Client: My target is the [ribosomal protein bS18]-alanine N-acetyltransferase from Asticcacaulis: MNKILHIEEFDPRLVQIHAQTFDFGWKDSDFSEYLKRADHTCFGLYDGDALQAFVLISAVVDEAEILTIATDPRVQRRGHARALLQHLIAHLAHKQIRSLFLEVAVDNPAAIALYEGLGFRQVGRRPLYYSRRGGALVDALILSLAV

Where does it meet the binder? I start from this nanobody: EVQLVESGGGVVQPGGSLRLSCAASGFTFSSYNMHWVRQAPGKGPEWVSSIDGDGSDTLYADSVKGRFTISRDNSKNTLYLQMNSLRPEDTALYYCARTESEPPRSGGVGVNLDYSSQGTLVTVSS

A model of the two together, with the target as the first chain:
Amino acid sequence: MNKILHIEEFDPRLVQIHAQTFDFGWKDSDFSEYLKRADHTCFGLYDGDALQAFVLISAVVDEAEILTIATDPRVQRRGHARALLQHLIAHLAHKQIRSLFLEVAVDNPAAIALYEGLGFRQVGRRPLYYSRRGGALVDALILSLAV
Amino acid sequence: EVQLVESGGGVVQPGGSLRLSCAASGFTFSSYNMHWVRQAPGKGPEWVSSIDGDGSDTLYADSVKGRFTISRDNSKNTLYLQMNSLRPEDTALYYCARTESEPPRSGGVGVNLDYSSQGTLVTVSS
Repeated sequence: MNKILHIEEFDPRLVQIHAQTFDFGWKDSDFSEYLKRADHTCFGLYDGDALQAFVLISAVVDEAEILTIATDPRVQRRGHARALLQHLIAHLAHKQIRSLFLEVAVDNPAAIALYEGLGFRQVGRRPLYYSRRGGALVDALILSLAV
Repeated sequence: EVQLVESGGGVVQPGGSLRLSCAASGFTFSSYNMHWVRQAPGKGPEWVSSIDGDGSDTLYADSVKGRFTISRDNSKNTLYLQMNSLRPEDTALYYCARTESEPPRSGGVGVNLDYSSQGTLVTVSS
């Protein structure tokens, strides 16, 4: 049975999942610092004790942004990111946050389709923002959701 | 005013070596990650290598790994790229770039080309 919990303390599985998802994953120290900040919140999706996916956000005044979201590649395509995002959106609505922002690579159509299906709209673009191991530089879209 | 000035380019035969330099001013150099990006004639920009603020962590594109070495000297505000075993496909205009000190959003490794420069030309030809 899947459940979504706050992650308040560093868990090495955050680094492991992130590194398996992105070419250049965040380090232990990055997650440790982010989890200590009062304006940051992390939700994890668990199957029993096994962390499957997580989302880290920051919120200031009435705006929030997703700093990262990652699903263990071995359990992708099971709706984990959607479940995390739906949980997050409900949480932010109860906190009276009005806007949620994120950035996504233009070469990630599955993620773009997911975010658009939840009501996110493009509000900006960062040219040549993401580097890839093969040398490609990829734009980021900036998406926003009215909460 | 942030300034990045590249030098050390030139014409070299295949198998040769060059050392590029990037002189930085107008910001606290050691607080920023630094990057080399190149652009071959008629092609889009290509990321080559990155180095963190204290020089302890380096990353390379697959096409240059084992041949190129990124380094920095924070006492001289200078970034370097040692290029060995050069090939004709390394012919390009080479730029340095910096990444802002804020953590990258959405787990990305960003290259901020807003502080781009004129670059230094490397030509590898027989």

Consultant: The site spans target loops around F24 and R133, helical Y34, and strand residues including L67, Y129 and L137. All structures and outcomes here are computed, not measured. Numbering is sequential along each chain, with no antibody scheme.

Client: What does P103Y do in the binder's CDR3 loop?

Consultant: It is predicted to bind more tightly and becomes the working design. Proline touches only target Y34. Tyrosine keeps that contact, reaches target L67 and hydrogen-bonds to R37 and H40, so a ring with a polar tip seems to suit this mixed patch.

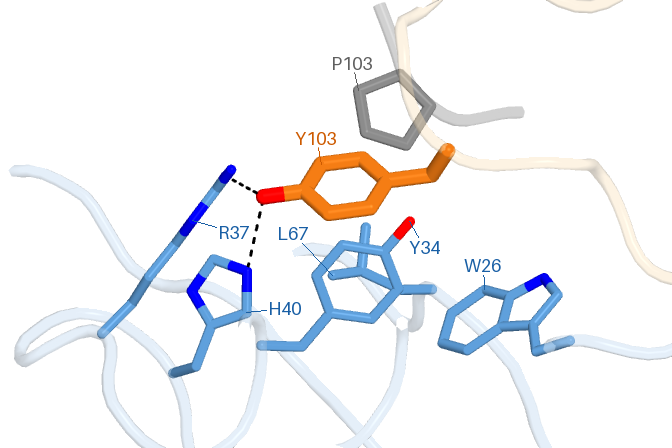
P103Y near target Y34, R37, H40 and L67, with the old side chain gray, the new orange and target residues blue. Each close-up shows one of several predicted models, with close polar atoms joined by dashes; the discussion ignores those that don't recur across predictions.

Client: And D52E+Y103R?

Consultant: The prediction is about level, so the working design stays. In CDR2, glutamate keeps aspartate's salt bridge to target K27 but leaves F24. Arginine still lies against target Y34, but loses tyrosine's hydrogen bonds and brings positive charge near R37. A backbone hydrogen bond from binder S106 to target L67 may compensate.

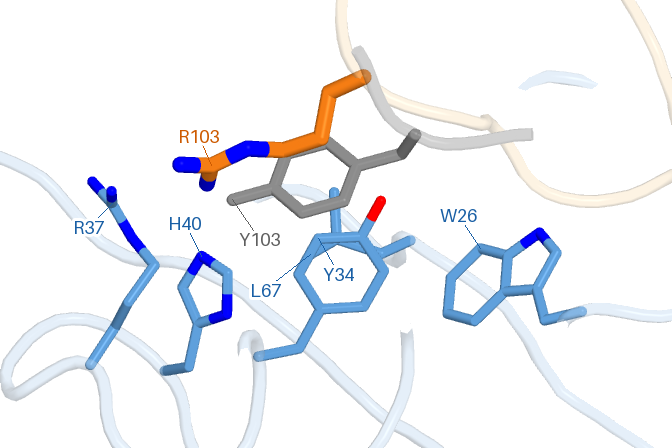
Y103R near target Y34, R37 and H40.

Client: What about P104F, next along CDR3?

Consultant: It comes out far behind in the prediction. Proline rests against target W26, whereas the variant cannot be placed reliably. Proline may help shape this version of the loop.

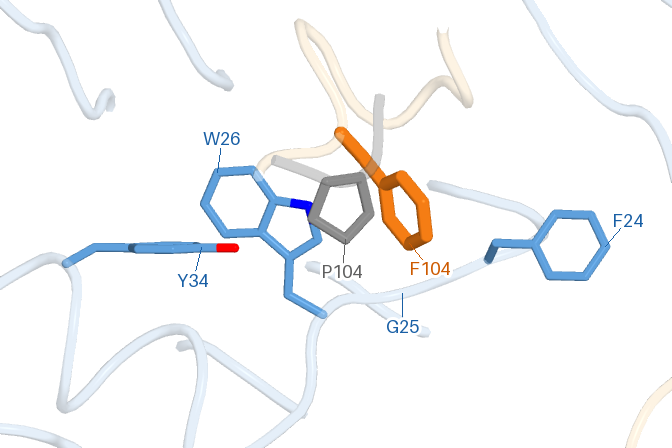
P104F with target F24, W26 and Y34.

Client: How does D52F fare?

Consultant: Predicted binding is weaker. Phenylalanine lies against target K27 but cannot form aspartate's salt bridge, and the contact with target F24 goes. Since the glutamate design holds level, negative charge here probably helps.

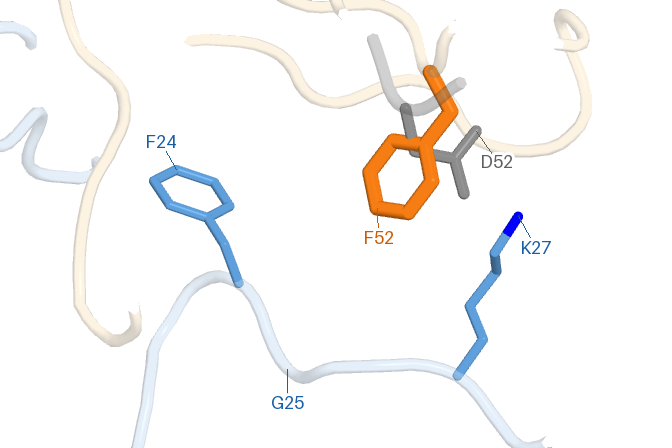
D52F beside target F24, G25 and K27.

Client: And L59F+Y103D?

Consultant: This design falls far behind, with no dependable predicted pose. In the working design, L59 at the end of CDR2 touches target D23 and F24, while Y103 supplies packing and hydrogen bonds. Either replacement could be responsible.

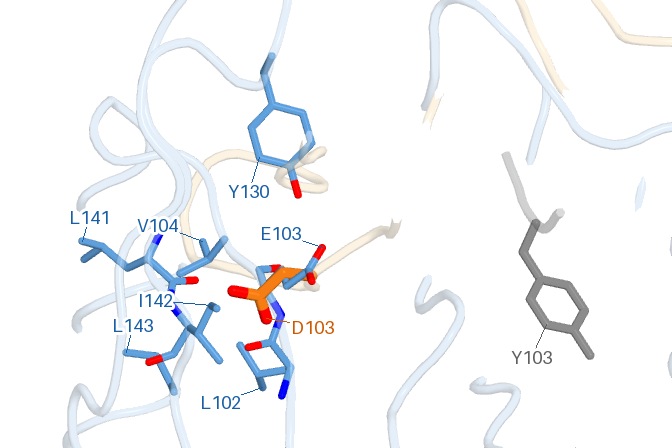
Y103D overlaid, with target E103, Y130 and L141.

Client: What happens with L59S?

Consultant: It is predicted to bind more weakly. The small, polar serine gives up target D23 and F24 and hydrogen-bonds to the backbone of target G134 as the binder shifts. That bond apparently cannot replace leucine's packing.

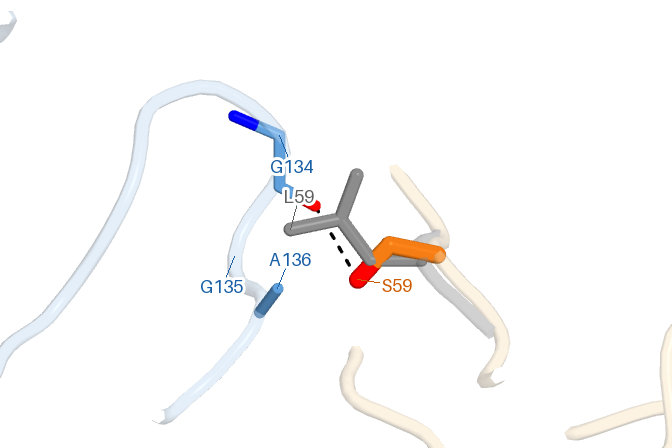
L59S near target G134, G135 and A136.

Client: And L59F alone?

Consultant: Expect much weaker binding. No convincing pose emerges, so contacts cannot explain it, but this edit is costly even with binder Y103 intact. A rigid ring may fit beside target F24 less well than leucine.

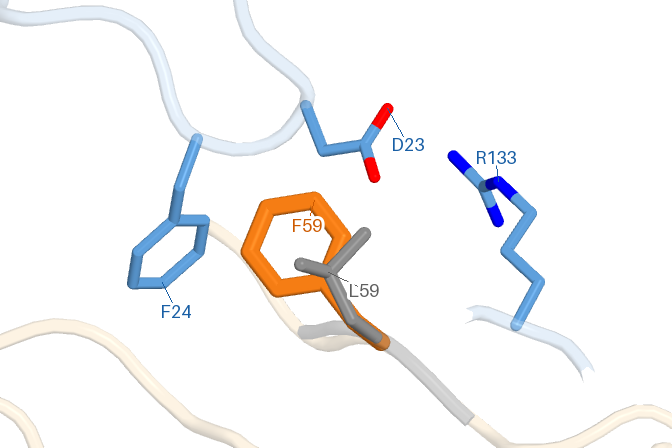
L59F overlaid, with target D23, F24 and R133.

Client: What does G110F do, later in CDR3?

Consultant: It comes out ahead in the prediction and joins P103Y in the working design. Glycine only grazes target Y129, while phenylalanine settles against Y129 and Y130. The ring probably covers aromatic surface that glycine leaves bare.

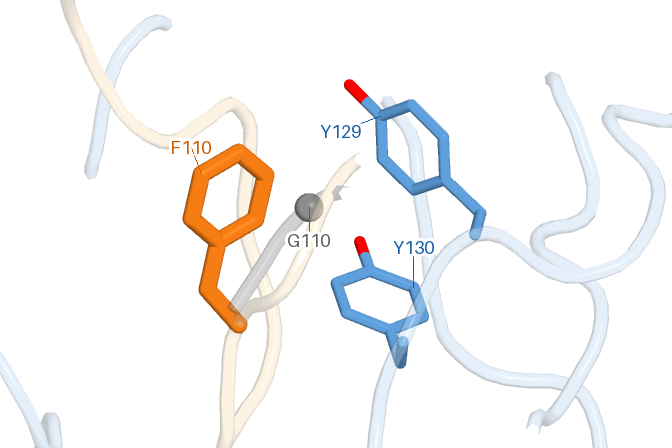
G110F beside target Y129 and Y130.

Client: How about P104F on this background?

Consultant: Predicted binding is again much weaker. The proline touching target W26 is gone and the pose is uncertain, so binder F110 does not offset the edit.

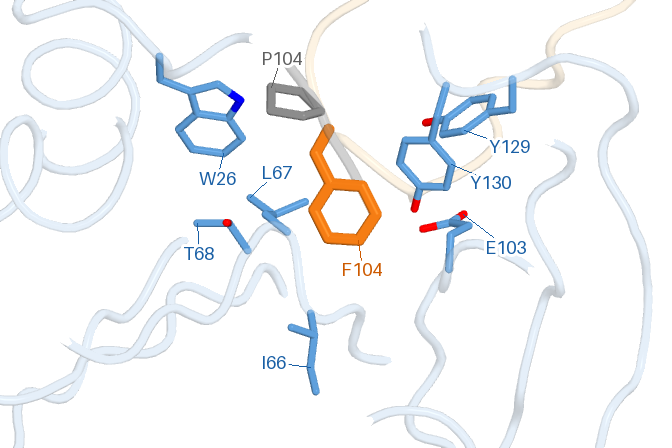
P104F with target W26, L67 and Y129.

Client: And Y103L?

Consultant: That lands far behind in the prediction, without a reliable pose. Tyrosine now touches target W26, Y34 and L67 and hydrogen-bonds to R37 and H40. Leucine is hydrophobic too, but lacks the reach and hydroxyl this patch seems to favor.

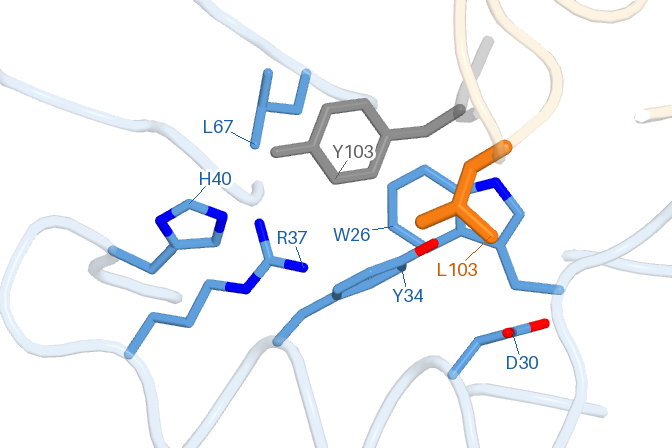
Y103L overlaid, with target W26, Y34, R37 and H40.

Client: What about Y103M+P104M?

Consultant: It is predicted to bind far more weakly. Two rings that touch target W26 become flexible chains, which might loosen the loop. The placement is too uncertain to tell which edit matters.

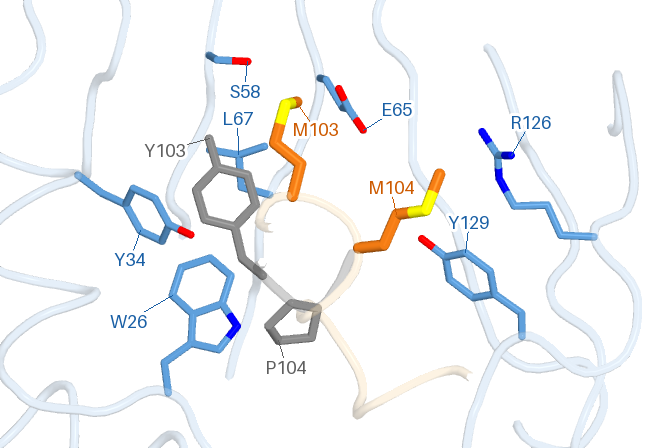
Y103M+P104M with target W26, Y34 and L67.

Client: And Y103S+P104F?

Consultant: The prediction puts it far behind, again with no trustworthy pose. Serine is probably too short to span tyrosine's patch, but P104F already does badly alone, so serine's share is unknown.

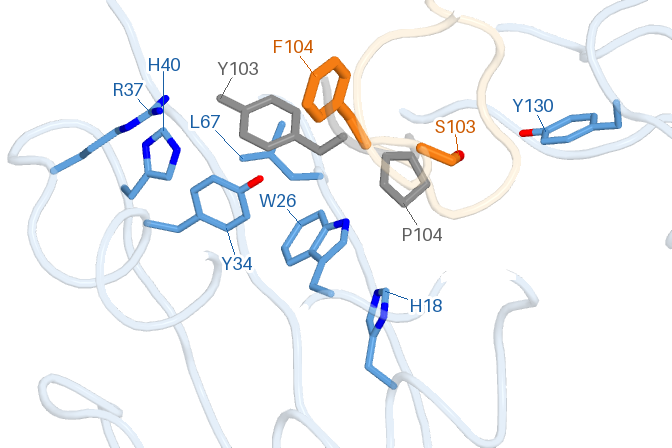
Y103S+P104F overlaid, with target W26, Y34 and H40.

Client: Back around CDR2, what does S50A+L59F give?

Consultant: Much weaker predicted binding. Alanine loses serine's contact with target F24. Phenylalanine keeps target F24 but loses D23, and binder N33, D52 and D57 also leave F24. The cluster around that ring seems disturbed, though alanine's part is not isolated.

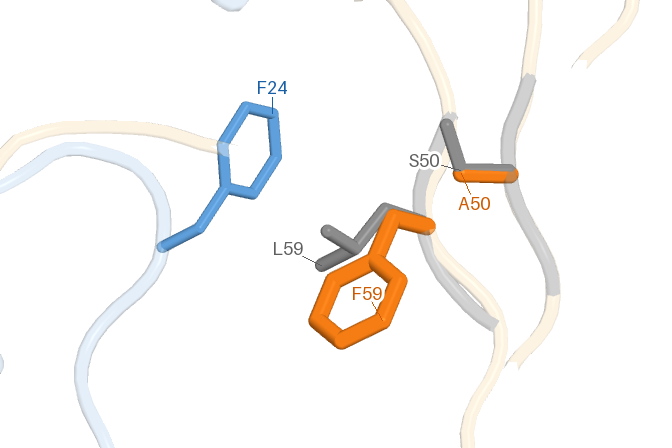
S50A+L59F beside target F24.

Client: And L59W?

Consultant: It trails far behind in the prediction. Tryptophan touches target F24 but not D23, while binder N33, S50 and D52 lose F24. As with phenylalanine, a bulky ring may keep its neighbors from closing in.

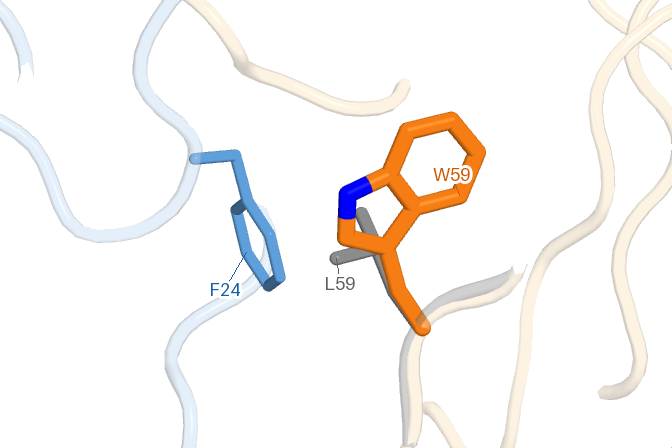
L59W beside target F24.

Client: How does S50L do?

Consultant: Modelled binding is much weaker. Despite its size, leucine makes no lasting target contact where serine touches F24, and binder N33 and D52 lose that ring too. Alanine also lacks the contact, suggesting this spot prefers something both small and polar.

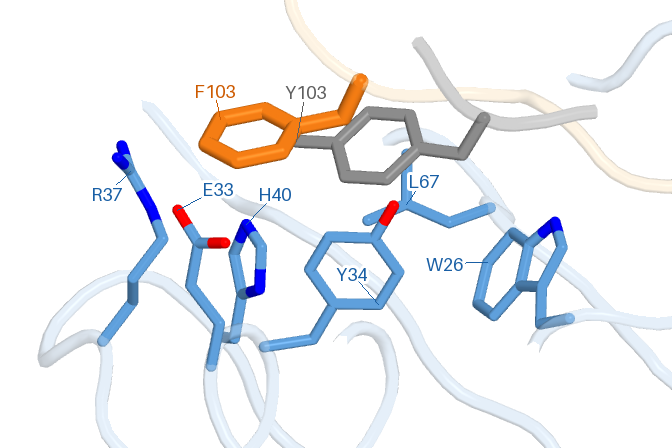
Y103F, part of the design discussed next, with target Y34, R37 and H40.

Client: What of T58A+Y103F, which in the order of designs comes just before S50L?

Consultant: It comes out far behind the same working design in the prediction. Binder T58 only brushes target F24, and alanine has no stable contact. Phenylalanine lies against target Y34 and R37 but loses W26, L67 and the hydrogen bonds. The missing hydroxyl is a plausible cause, though T58A may contribute. Neither this design nor S50L is kept.

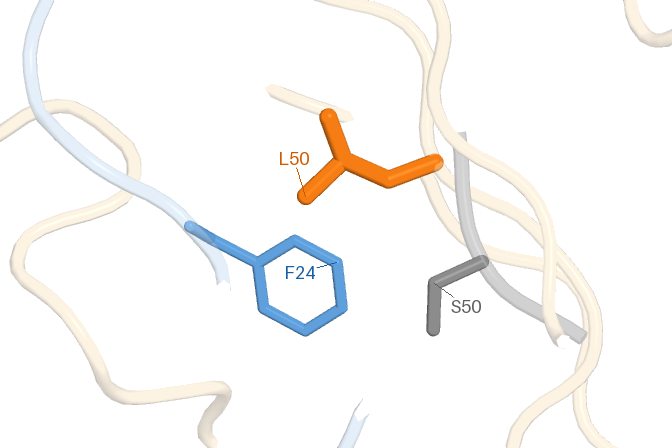
S50L beside target F24.

Client: And E100P+P104F in CDR3?

Consultant: The pair is predicted to bind more tightly, and both edits enter the working design. Binder E100's salt bridge to target R126 and P104's contact with target W26 disappear, and neither new residue steadily touches the target. Instead the pose shifts: binder R105 meets target W26, binder D57 pairs with target K27, and binder W47 reaches target F24 as binder N33, S50 and D52 leave it. Since P104F alone does badly, the new proline may reshape the loop to accommodate it. The effect of E100P alone is unknown.

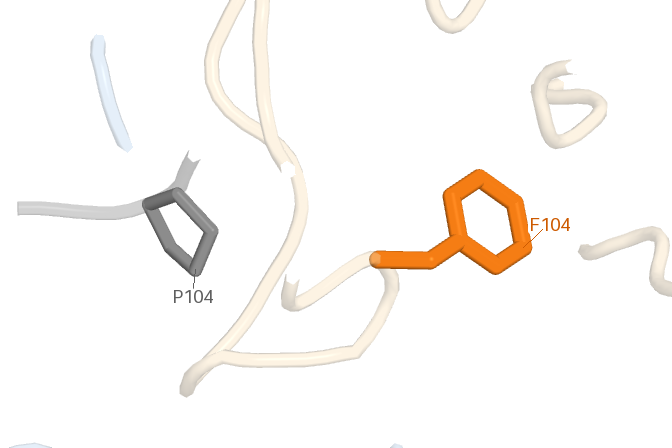
P104F, with the old binder laid onto the new pose.

Client: What does Y103M do here?

Consultant: It comes out behind in the prediction and is not kept. Methionine preserves contact with target W26, Y34 and L67 but loses the hydrogen bond to H40, and binder E102 loses its salt bridge to target R37. Packing alone seems not to match tyrosine.

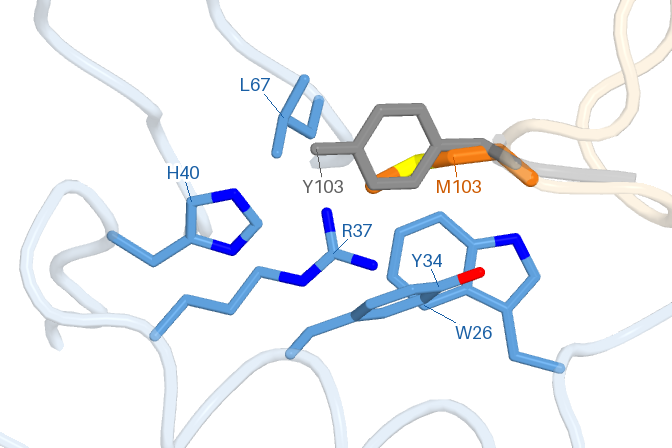
Y103M near target W26, Y34, H40 and L67.

Client: Which design is best overall?

Consultant: E100P+P103Y+P104F+G110F, which is predicted to bind far more tightly than the start, with a confidently modelled interface: EVQLVESGGGVVQPGGSLRLSCAASGFTFSSYNMHWVRQAPGKGPEWVSSIDGDGSDTLYADSVKGRFTISRDNSKNTLYLQMNSLRPEDTALYYCARTPSEYFRSGGVFVNLDYSSQGTLVTVSS

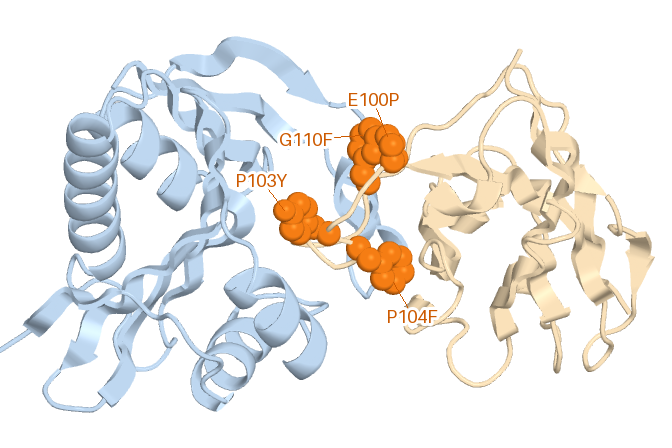
The final complex, with the target pale blue, the binder pale orange and side chains that differ from the start as orange spheres.

Client: So what does this target want from a binder?

Consultant: The predictions favor aromatic anchors in CDR3: tyrosine at 103, lying against target W26, Y34 and L67 and hydrogen-bonding to H40, and phenylalanine at 110, against target Y129. Binder W47 and L59 cover target F24, with W47 also gripping the stretch around target G135, and binder R105 lies along target F24 to K27. Acidic side chains at binder 57 and 102 pair with target K27 and R37.

The predictions disfavor replacing binder Y103 and putting aromatics or serine at 59. In the earlier pose, they also disfavor leucine at 50 and phenylalanine at 52. Phenylalanine at 104 is favored only together with proline at 100, so keep those edits as a pair.